Substitutions in a minibinder against a gluconate 2-dehydrogenase subunit 3 family protein

A tyrosine flanked by leucines marked the largely helical binding site on the target, a gluconate 2-dehydrogenase subunit 3 family protein from Gammaproteobacteria. All structures and binding effects described here were computed, not measured.

Target sequence: MSNIIASNIFLSENENRTLMALLELIIPADIDRGMPSAADLDFVRYLEEFASKEIPAIKNELEILNNTAEEETGNPFFKLGNEEQREFCNQQRETNRRFVRTILVQTLNCYYQDDKVLTALGRKSGAPFPEGNEVLQGDLTLLDPVRKRGNIYRKWE

Starting binder sequence: MDREYKIPDEYKEILEAYIKGEITFAEFIRAFDELVEENKEDYTSEELREIFREFIKKFEELL

Computed backbone of the complex, before any changes:
């Protein structure tokens, strides 16, 4: 049996802190829709069961992220504020294809195929609010499409 | 025998905008979640898994 200090034996403490901060940043929780954050899922267990070949690459990308952040800001990634973390991830996306191919892709695979996430998506929207006896909520996505009411949708109709 | 799933061309534009750096990853995820919400009643959970798998394949192809 490997030394188990946390729920995973493949990540160092700093790598795990980096991963948790990164998962929270990539897919934050959406309380209004009952959707968990990616950090609320057991991503390491997902990797062990379904993507174990990717673990060495993911460890490497977590170390690169921290080392690059420390070189550029004086702090490792997991110590940056939320806004700095976001900007840094965007830079990595543009300059580091391996980060996108390993971290982002596996996060999406873990999240959108998780049974708890799919169950949350299968619930009717707006169900837990005071409109509990109503099947459809009135303004779930109405405000977002308003900015696109213009010319683009004329081709659809 | 594969079904062609109904995923609007709109998220293709959003995916390209994300890859080009014009929108953040959070904005991309929100737009993707909205497309799923609009279509989830048309699909079973197993079909949704296949849709996500195909979407992520297309995401990888654009890298």

The 63-residue binder initially faced the target mainly with its second and third helices. Binder F32 and F52 rested against that tyrosine, target Y112, while salt bridges reached target R33 and D115. Each design was built from the current lead and compared with it.

1. R49F replaced a third-helix arginine that formed a salt bridge with target D115 and packed against L118. The substitution was predicted to diminish binding. No reliable pose emerged, plausibly because an aromatic ring could not pair with the aspartate.

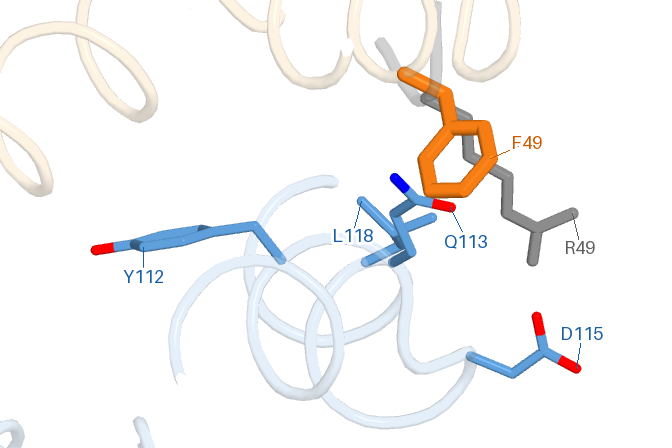
R49F overlaid on the earlier pose near target D115 and L118, with the old side chain gray, the new one orange and target residues blue. Here and below, any dashes link polar atoms that lie close in one sampled model; the discussion ignores those that don't recur across predictions.

2. R49G removed the same side chain, which spanned target D115 and L118. This design was expected to be a weaker binder, and its placement was uncertain. Both replacements lacked positive charge, suggesting that the salt bridge mattered. The starting design remained the lead.

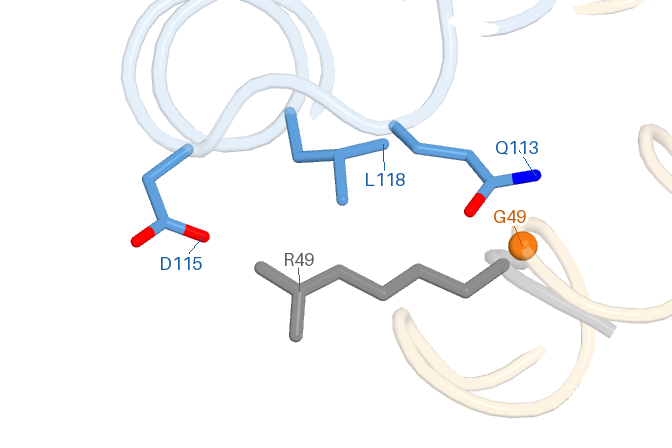
R49G overlaid on the earlier pose near target Q113, D115 and L118.

3. E37Q neutralized a second-helix glutamate that lay against target R33 and formed a salt bridge with it. The change was predicted to boost binding greatly and was carried forward. Glutamine still packed against R33, but the pose shifted: binder F25 reached target C89, and binder A26 met target R86 and N90, while contacts with target Y153 and R93 were lost. Giving up the charge pair may have let the second helix settle more favorably.

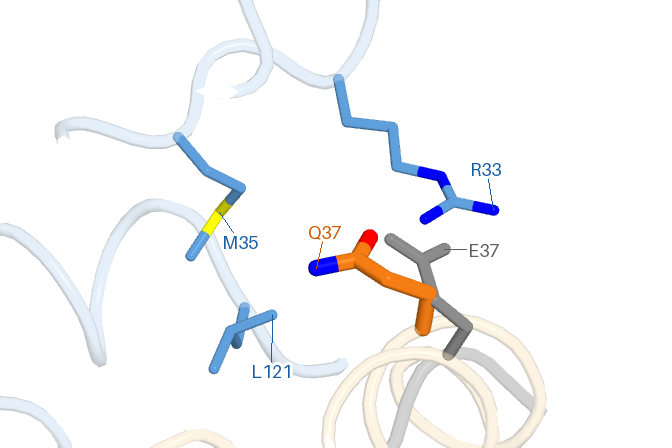
E37Q near target R33, M35 and L121, with the old binder overlaid on the new pose.

4. F59M altered a third-helix residue lying against target L104, V105 and L108. The result was expected to be a stronger binder and became the current lead. Methionine kept all three contacts in a shifted pose, although binder E34 lost a salt bridge to target R33 and binder L63 left target R101. A flexible side chain perhaps fitted this aliphatic patch more easily than a rigid ring.

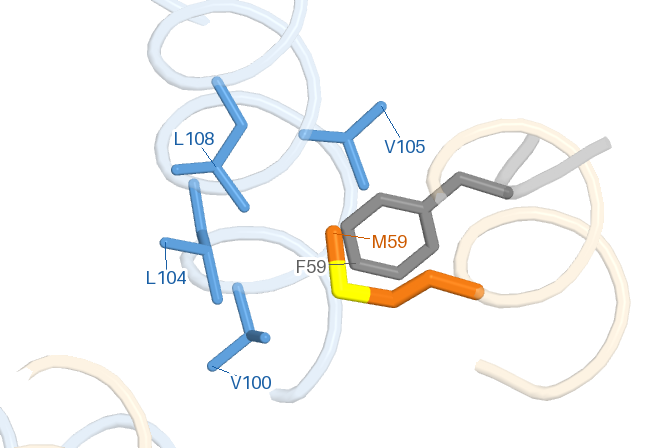
F59M near target V100, L104, V105 and L108.

5. I29V shortened a second-helix residue that touched target I26. Predicted binding diminished, and the lead was kept. Valine instead met target I27 and L108 as the pose moved, and binder F25 and A26 lost contacts with target N90 and R86, respectively. The extra carbon of isoleucine may have helped position the start of this helix.

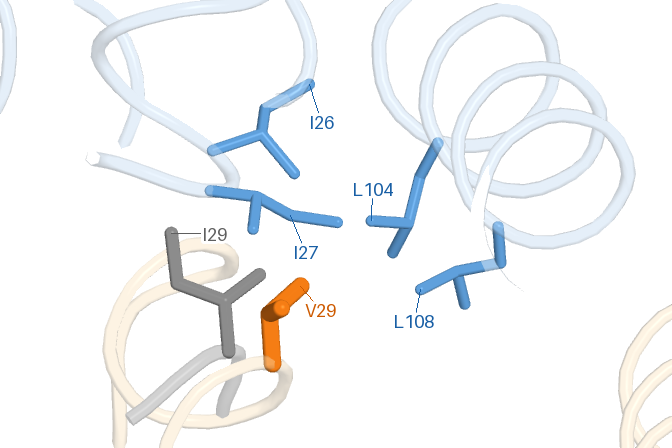
I29V near target I26, I27, L104 and L108, with the old binder overlaid on the new pose.

6. S45M replaced a third-helix serine that packed against target L118 and hydrogen-bonded to its backbone. A much weaker binder was expected. Methionine still touched L118, but without the hydrogen bond and in a different pose. The small hydroxyl probably anchored this end of the helix.

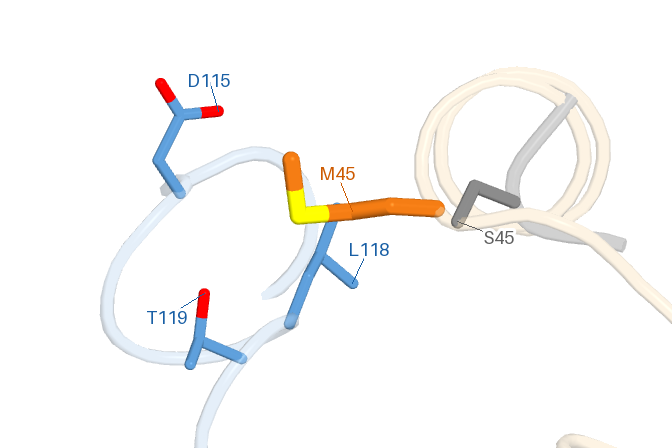
S45M near target D115, L118 and T119, with the old binder overlaid on the new pose.

7. D2S and Y5D changed the N-terminal loop and first helix, where neither original residue steadily touched the target. Together they were predicted to boost binding, and both entered the current lead. The new residues also lacked steady contacts, so the interface did not explain the gain, and neither could be credited alone.

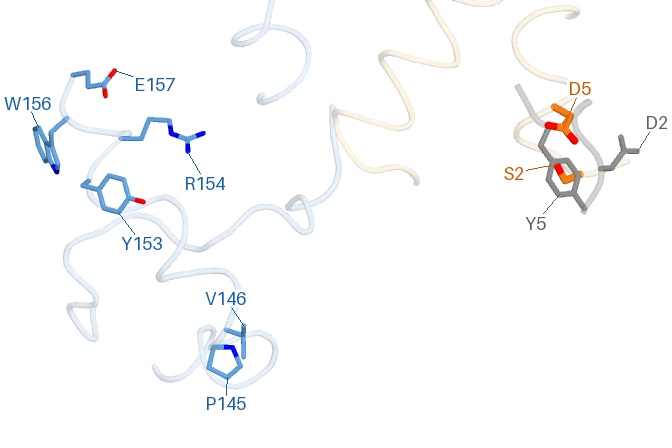
D2S and Y5D with target P145, V146, Y153, R154, W156 and E157.

8. E34K reversed the charge of a second-helix residue that no longer had a stable target contact. This was predicted to diminish binding sharply. Lysine found no partner either. Binder K40 gained a hydrogen bond to the target R123 backbone, but binder Y43 and S45 lost theirs to target R123 and L118, and binder F25 left target F99. Positive charge may have been unfavorable in the vicinity of target R33, though no direct contact showed this.

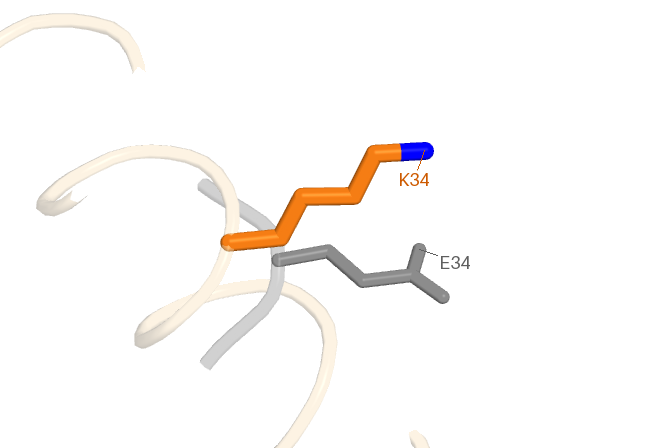
E34K, with no target residue close enough to be drawn.

9. E60A and L63T modified the C-terminal end, where E60 had no steady contact and L63 lay against target R97, V100 and R101. The pair was expected to give a far weaker binder. Threonine retained only R101, alanine made no lasting contact, and binder Y18, T24 and F25 lost packing elsewhere. Reduced hydrophobic coverage at position 63 was a plausible cause, but the two effects were not separated.

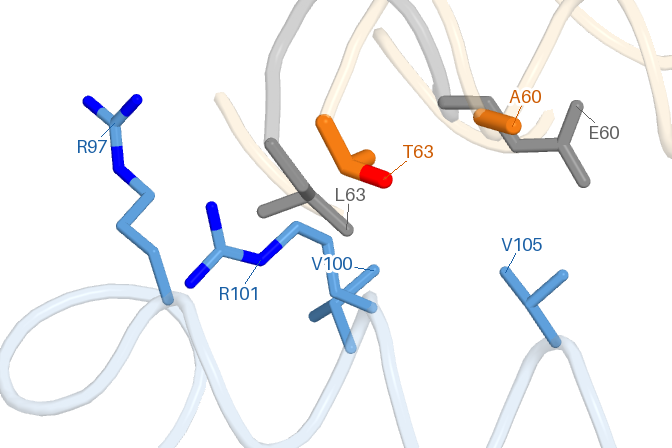
E60A and L63T near target R97, V100, R101 and V105.

10. V36L enlarged a second-helix residue that contacted target Y112 and L121. A large drop in binding was predicted. Leucine kept only Y112, and the shifted binder lost backbone hydrogen bonds to target N90 and R123, despite new packing on I152 and Q113. The space apparently suited the more compact valine.

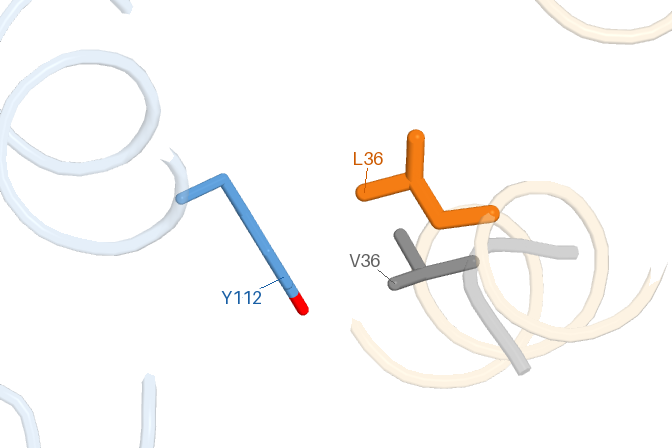
V36L beside target Y112, with the old binder overlaid on the new pose.

11. F32Y added a hydroxyl to the second-helix ring that rested on target L108 and Y112. The design was expected to bind much more weakly and could not be placed with confidence. Burying a polar group in this hydrophobic contact was probably costly.

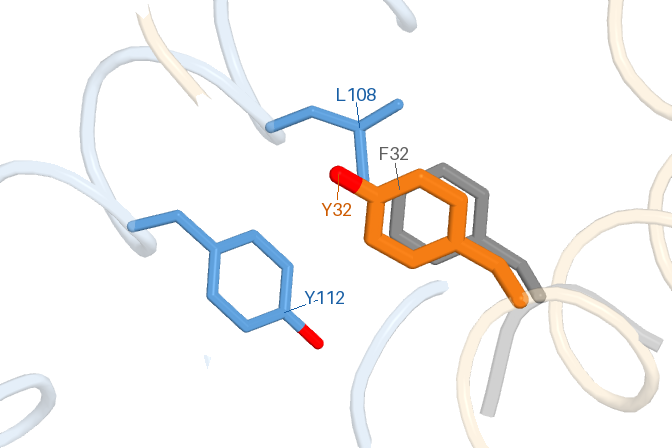
F32Y overlaid on the earlier pose near target L108 and Y112.

12. E34K and S45M were combined, changing a glutamate without steady contacts and the serine bonded to target L118. Binding was predicted to diminish greatly. No dependable pose was obtained, consistent with the earlier results for each substitution alone.

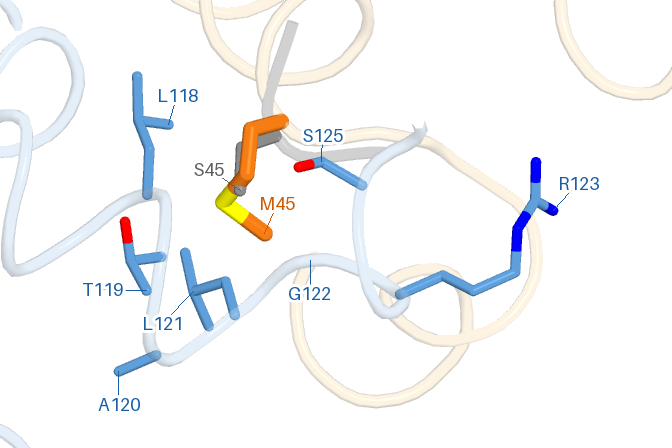
S45M from the double substitution, overlaid on the earlier pose near target L118, T119, L121 and R123.

13. S45M was next tested alone on the current lead, again replacing the hydroxyl bonded to the target L118 backbone. It was expected to yield a much weaker binder. The pose was unresolved, indicating that the N-terminal changes had not made methionine tolerable here.

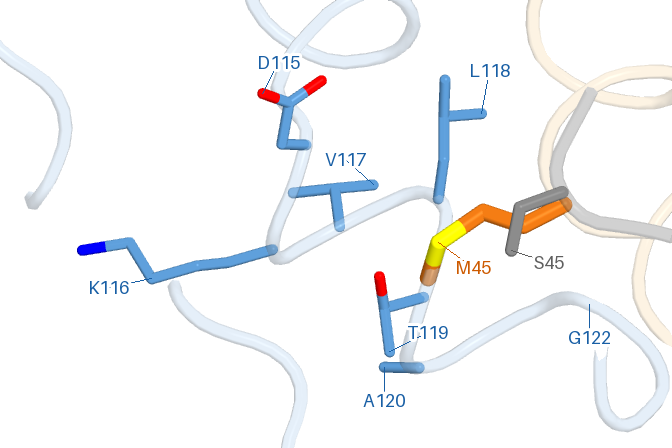
S45M overlaid on the earlier pose near target D115, L118 and T119.

14. S45M and E60A altered the serine at target L118 and a third-helix glutamate with no steady partner. The combination was predicted to diminish binding substantially. Methionine packed on L118 without a hydrogen bond, alanine only grazed target V105, and the shifted binder lost contacts with target F99, L121 and R123. S45M alone could account for the decline, leaving the effect of E60A unclear.

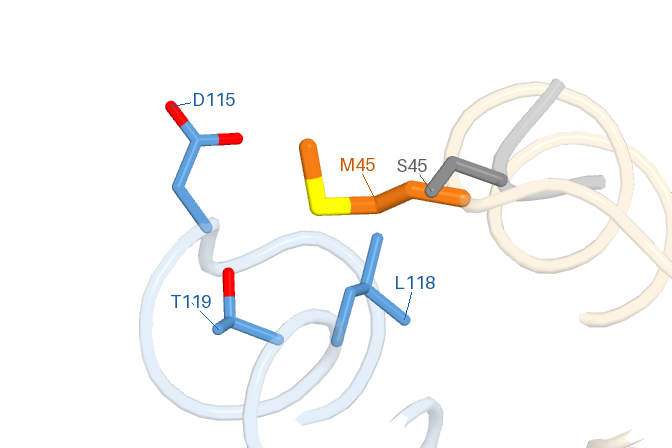
S45M near target D115, L118 and T119, with the old binder overlaid on the new pose.

15. F25I and F32Y changed two second-helix rings. Binder F25 had contacted target L25, I26, R86, C89, N90 and F99, and binder F32 had touched target L108 and Y112. A far weaker binder was expected. Isoleucine gained target L104 but lost L25, I26 and F99, while tyrosine kept both partners in a shifted pose. The smaller residue probably filled its pocket less well, although F32Y alone had already caused a large predicted loss.

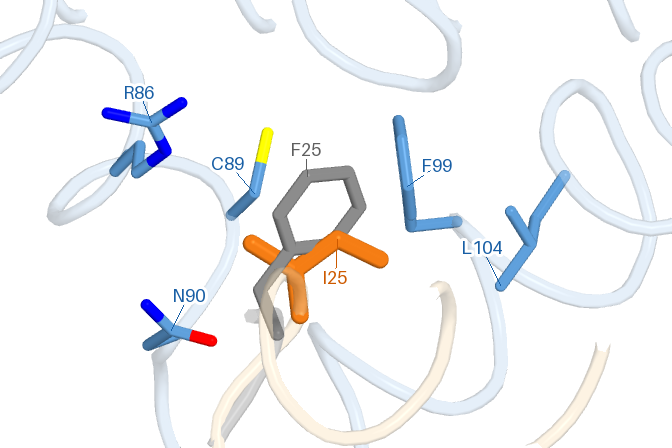
F25I near target R86, C89, N90, F99 and L104, with the old binder overlaid on the new pose.

16. Y18N replaced a first-helix tyrosine that packed against target N96, F99, V100 and L104 and hydrogen-bonded to the C89 backbone. Predicted binding fell steeply, and no credible pose remained. Asparagine was likely too short to reach C89 and too polar to replace the ring.

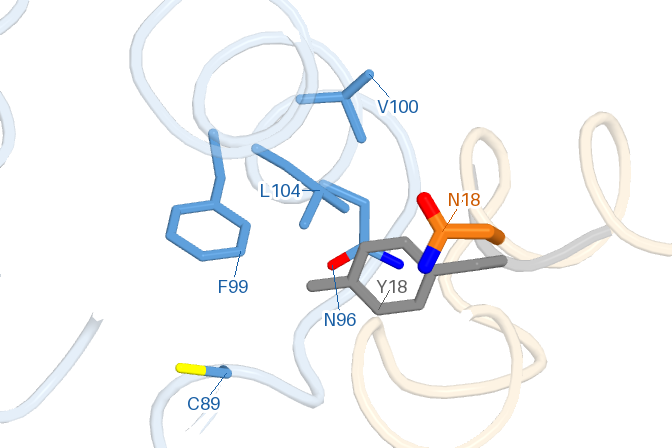
Y18N overlaid on the earlier pose near target C89, N96, F99, V100 and L104.

17. I29V and E34K paired changes to the isoleucine at target I26 and the glutamate without a steady partner. This design was expected to be a considerably weaker binder. Valine retained I26 and lysine made no stable contact, but the pose moved and binder Y43 lost its backbone bond to target R123. That bond had also disappeared with E34K alone, suggesting a shared indirect effect.

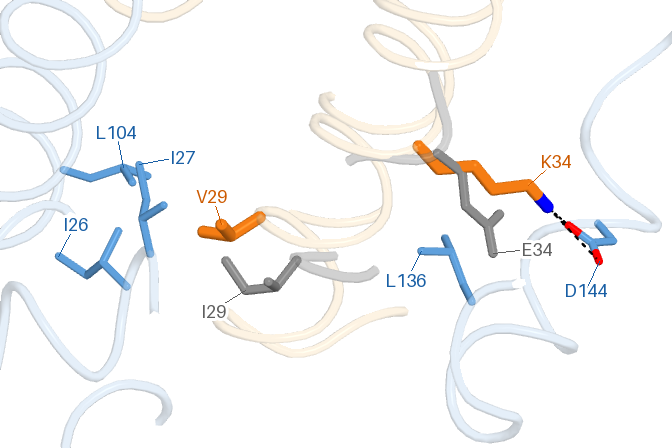
I29V and E34K with target I26, I27 and L104, the old binder overlaid on the new pose.

18. S45N placed a larger polar residue where serine bonded to the target L118 backbone. It was predicted to diminish binding markedly. Asparagine still packed on L118 but hydrogen-bonded to target T119 instead, and binder T24 and F25 lost contacts around target C89 and N90 as the pose shifted. Together with the methionine results, this suggested that serine's size and bonding geometry mattered beyond polarity alone.

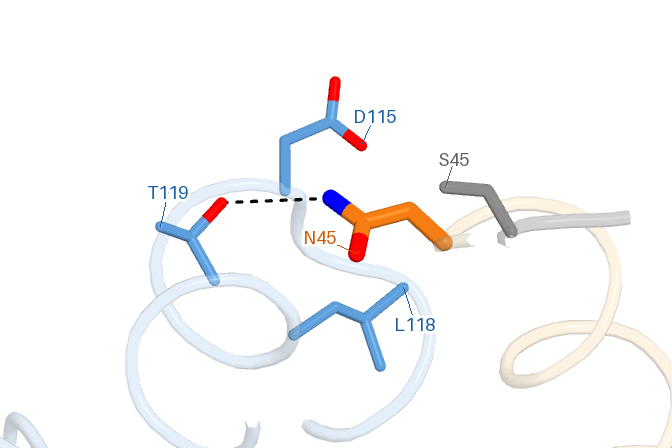
S45N near target D115, L118 and T119, with the old binder overlaid on the new pose.

The best design overall was design 7, which carried D2S, Y5D, E37Q and F59M. It was expected to be a far stronger binder than the starting design, and its interface was modelled with confidence.

Final binder sequence: MSREDKIPDEYKEILEAYIKGEITFAEFIRAFDELVQENKEDYTSEELREIFREFIKKMEELL

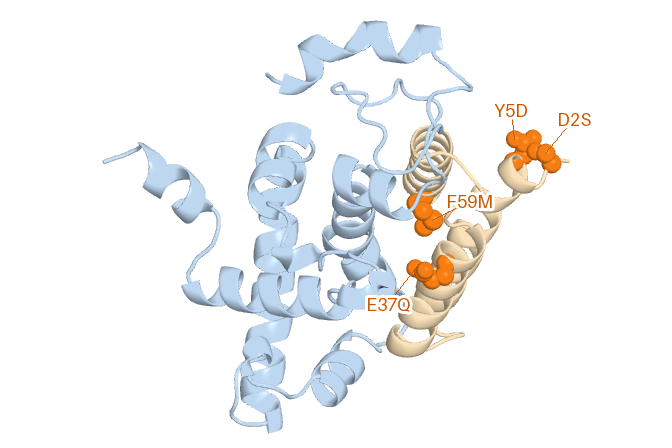
The final complex, with the target pale blue, the binder pale orange and side chains differing from the start as orange spheres.

The predictions favored close hydrophobic packing along the target helices. Binder Y18 and F25 supplied large rings around target C89 and F99, F32 and F52 met target Y112, and I29, V36 and L63 provided aliphatic contacts. Methionine was preferred to phenylalanine at binder position 59. At the polar margins, the models favored binder R49 opposite target D115, a small serine at 45 for the target L118 backbone, and neutral Q37, which in the final model hydrogen-bonded to target R33. They disfavored losing the arginine at binder position 49, enlarging 36 or 45, shrinking 18 or 29, adding a hydroxyl at 32, and placing lysine at 34.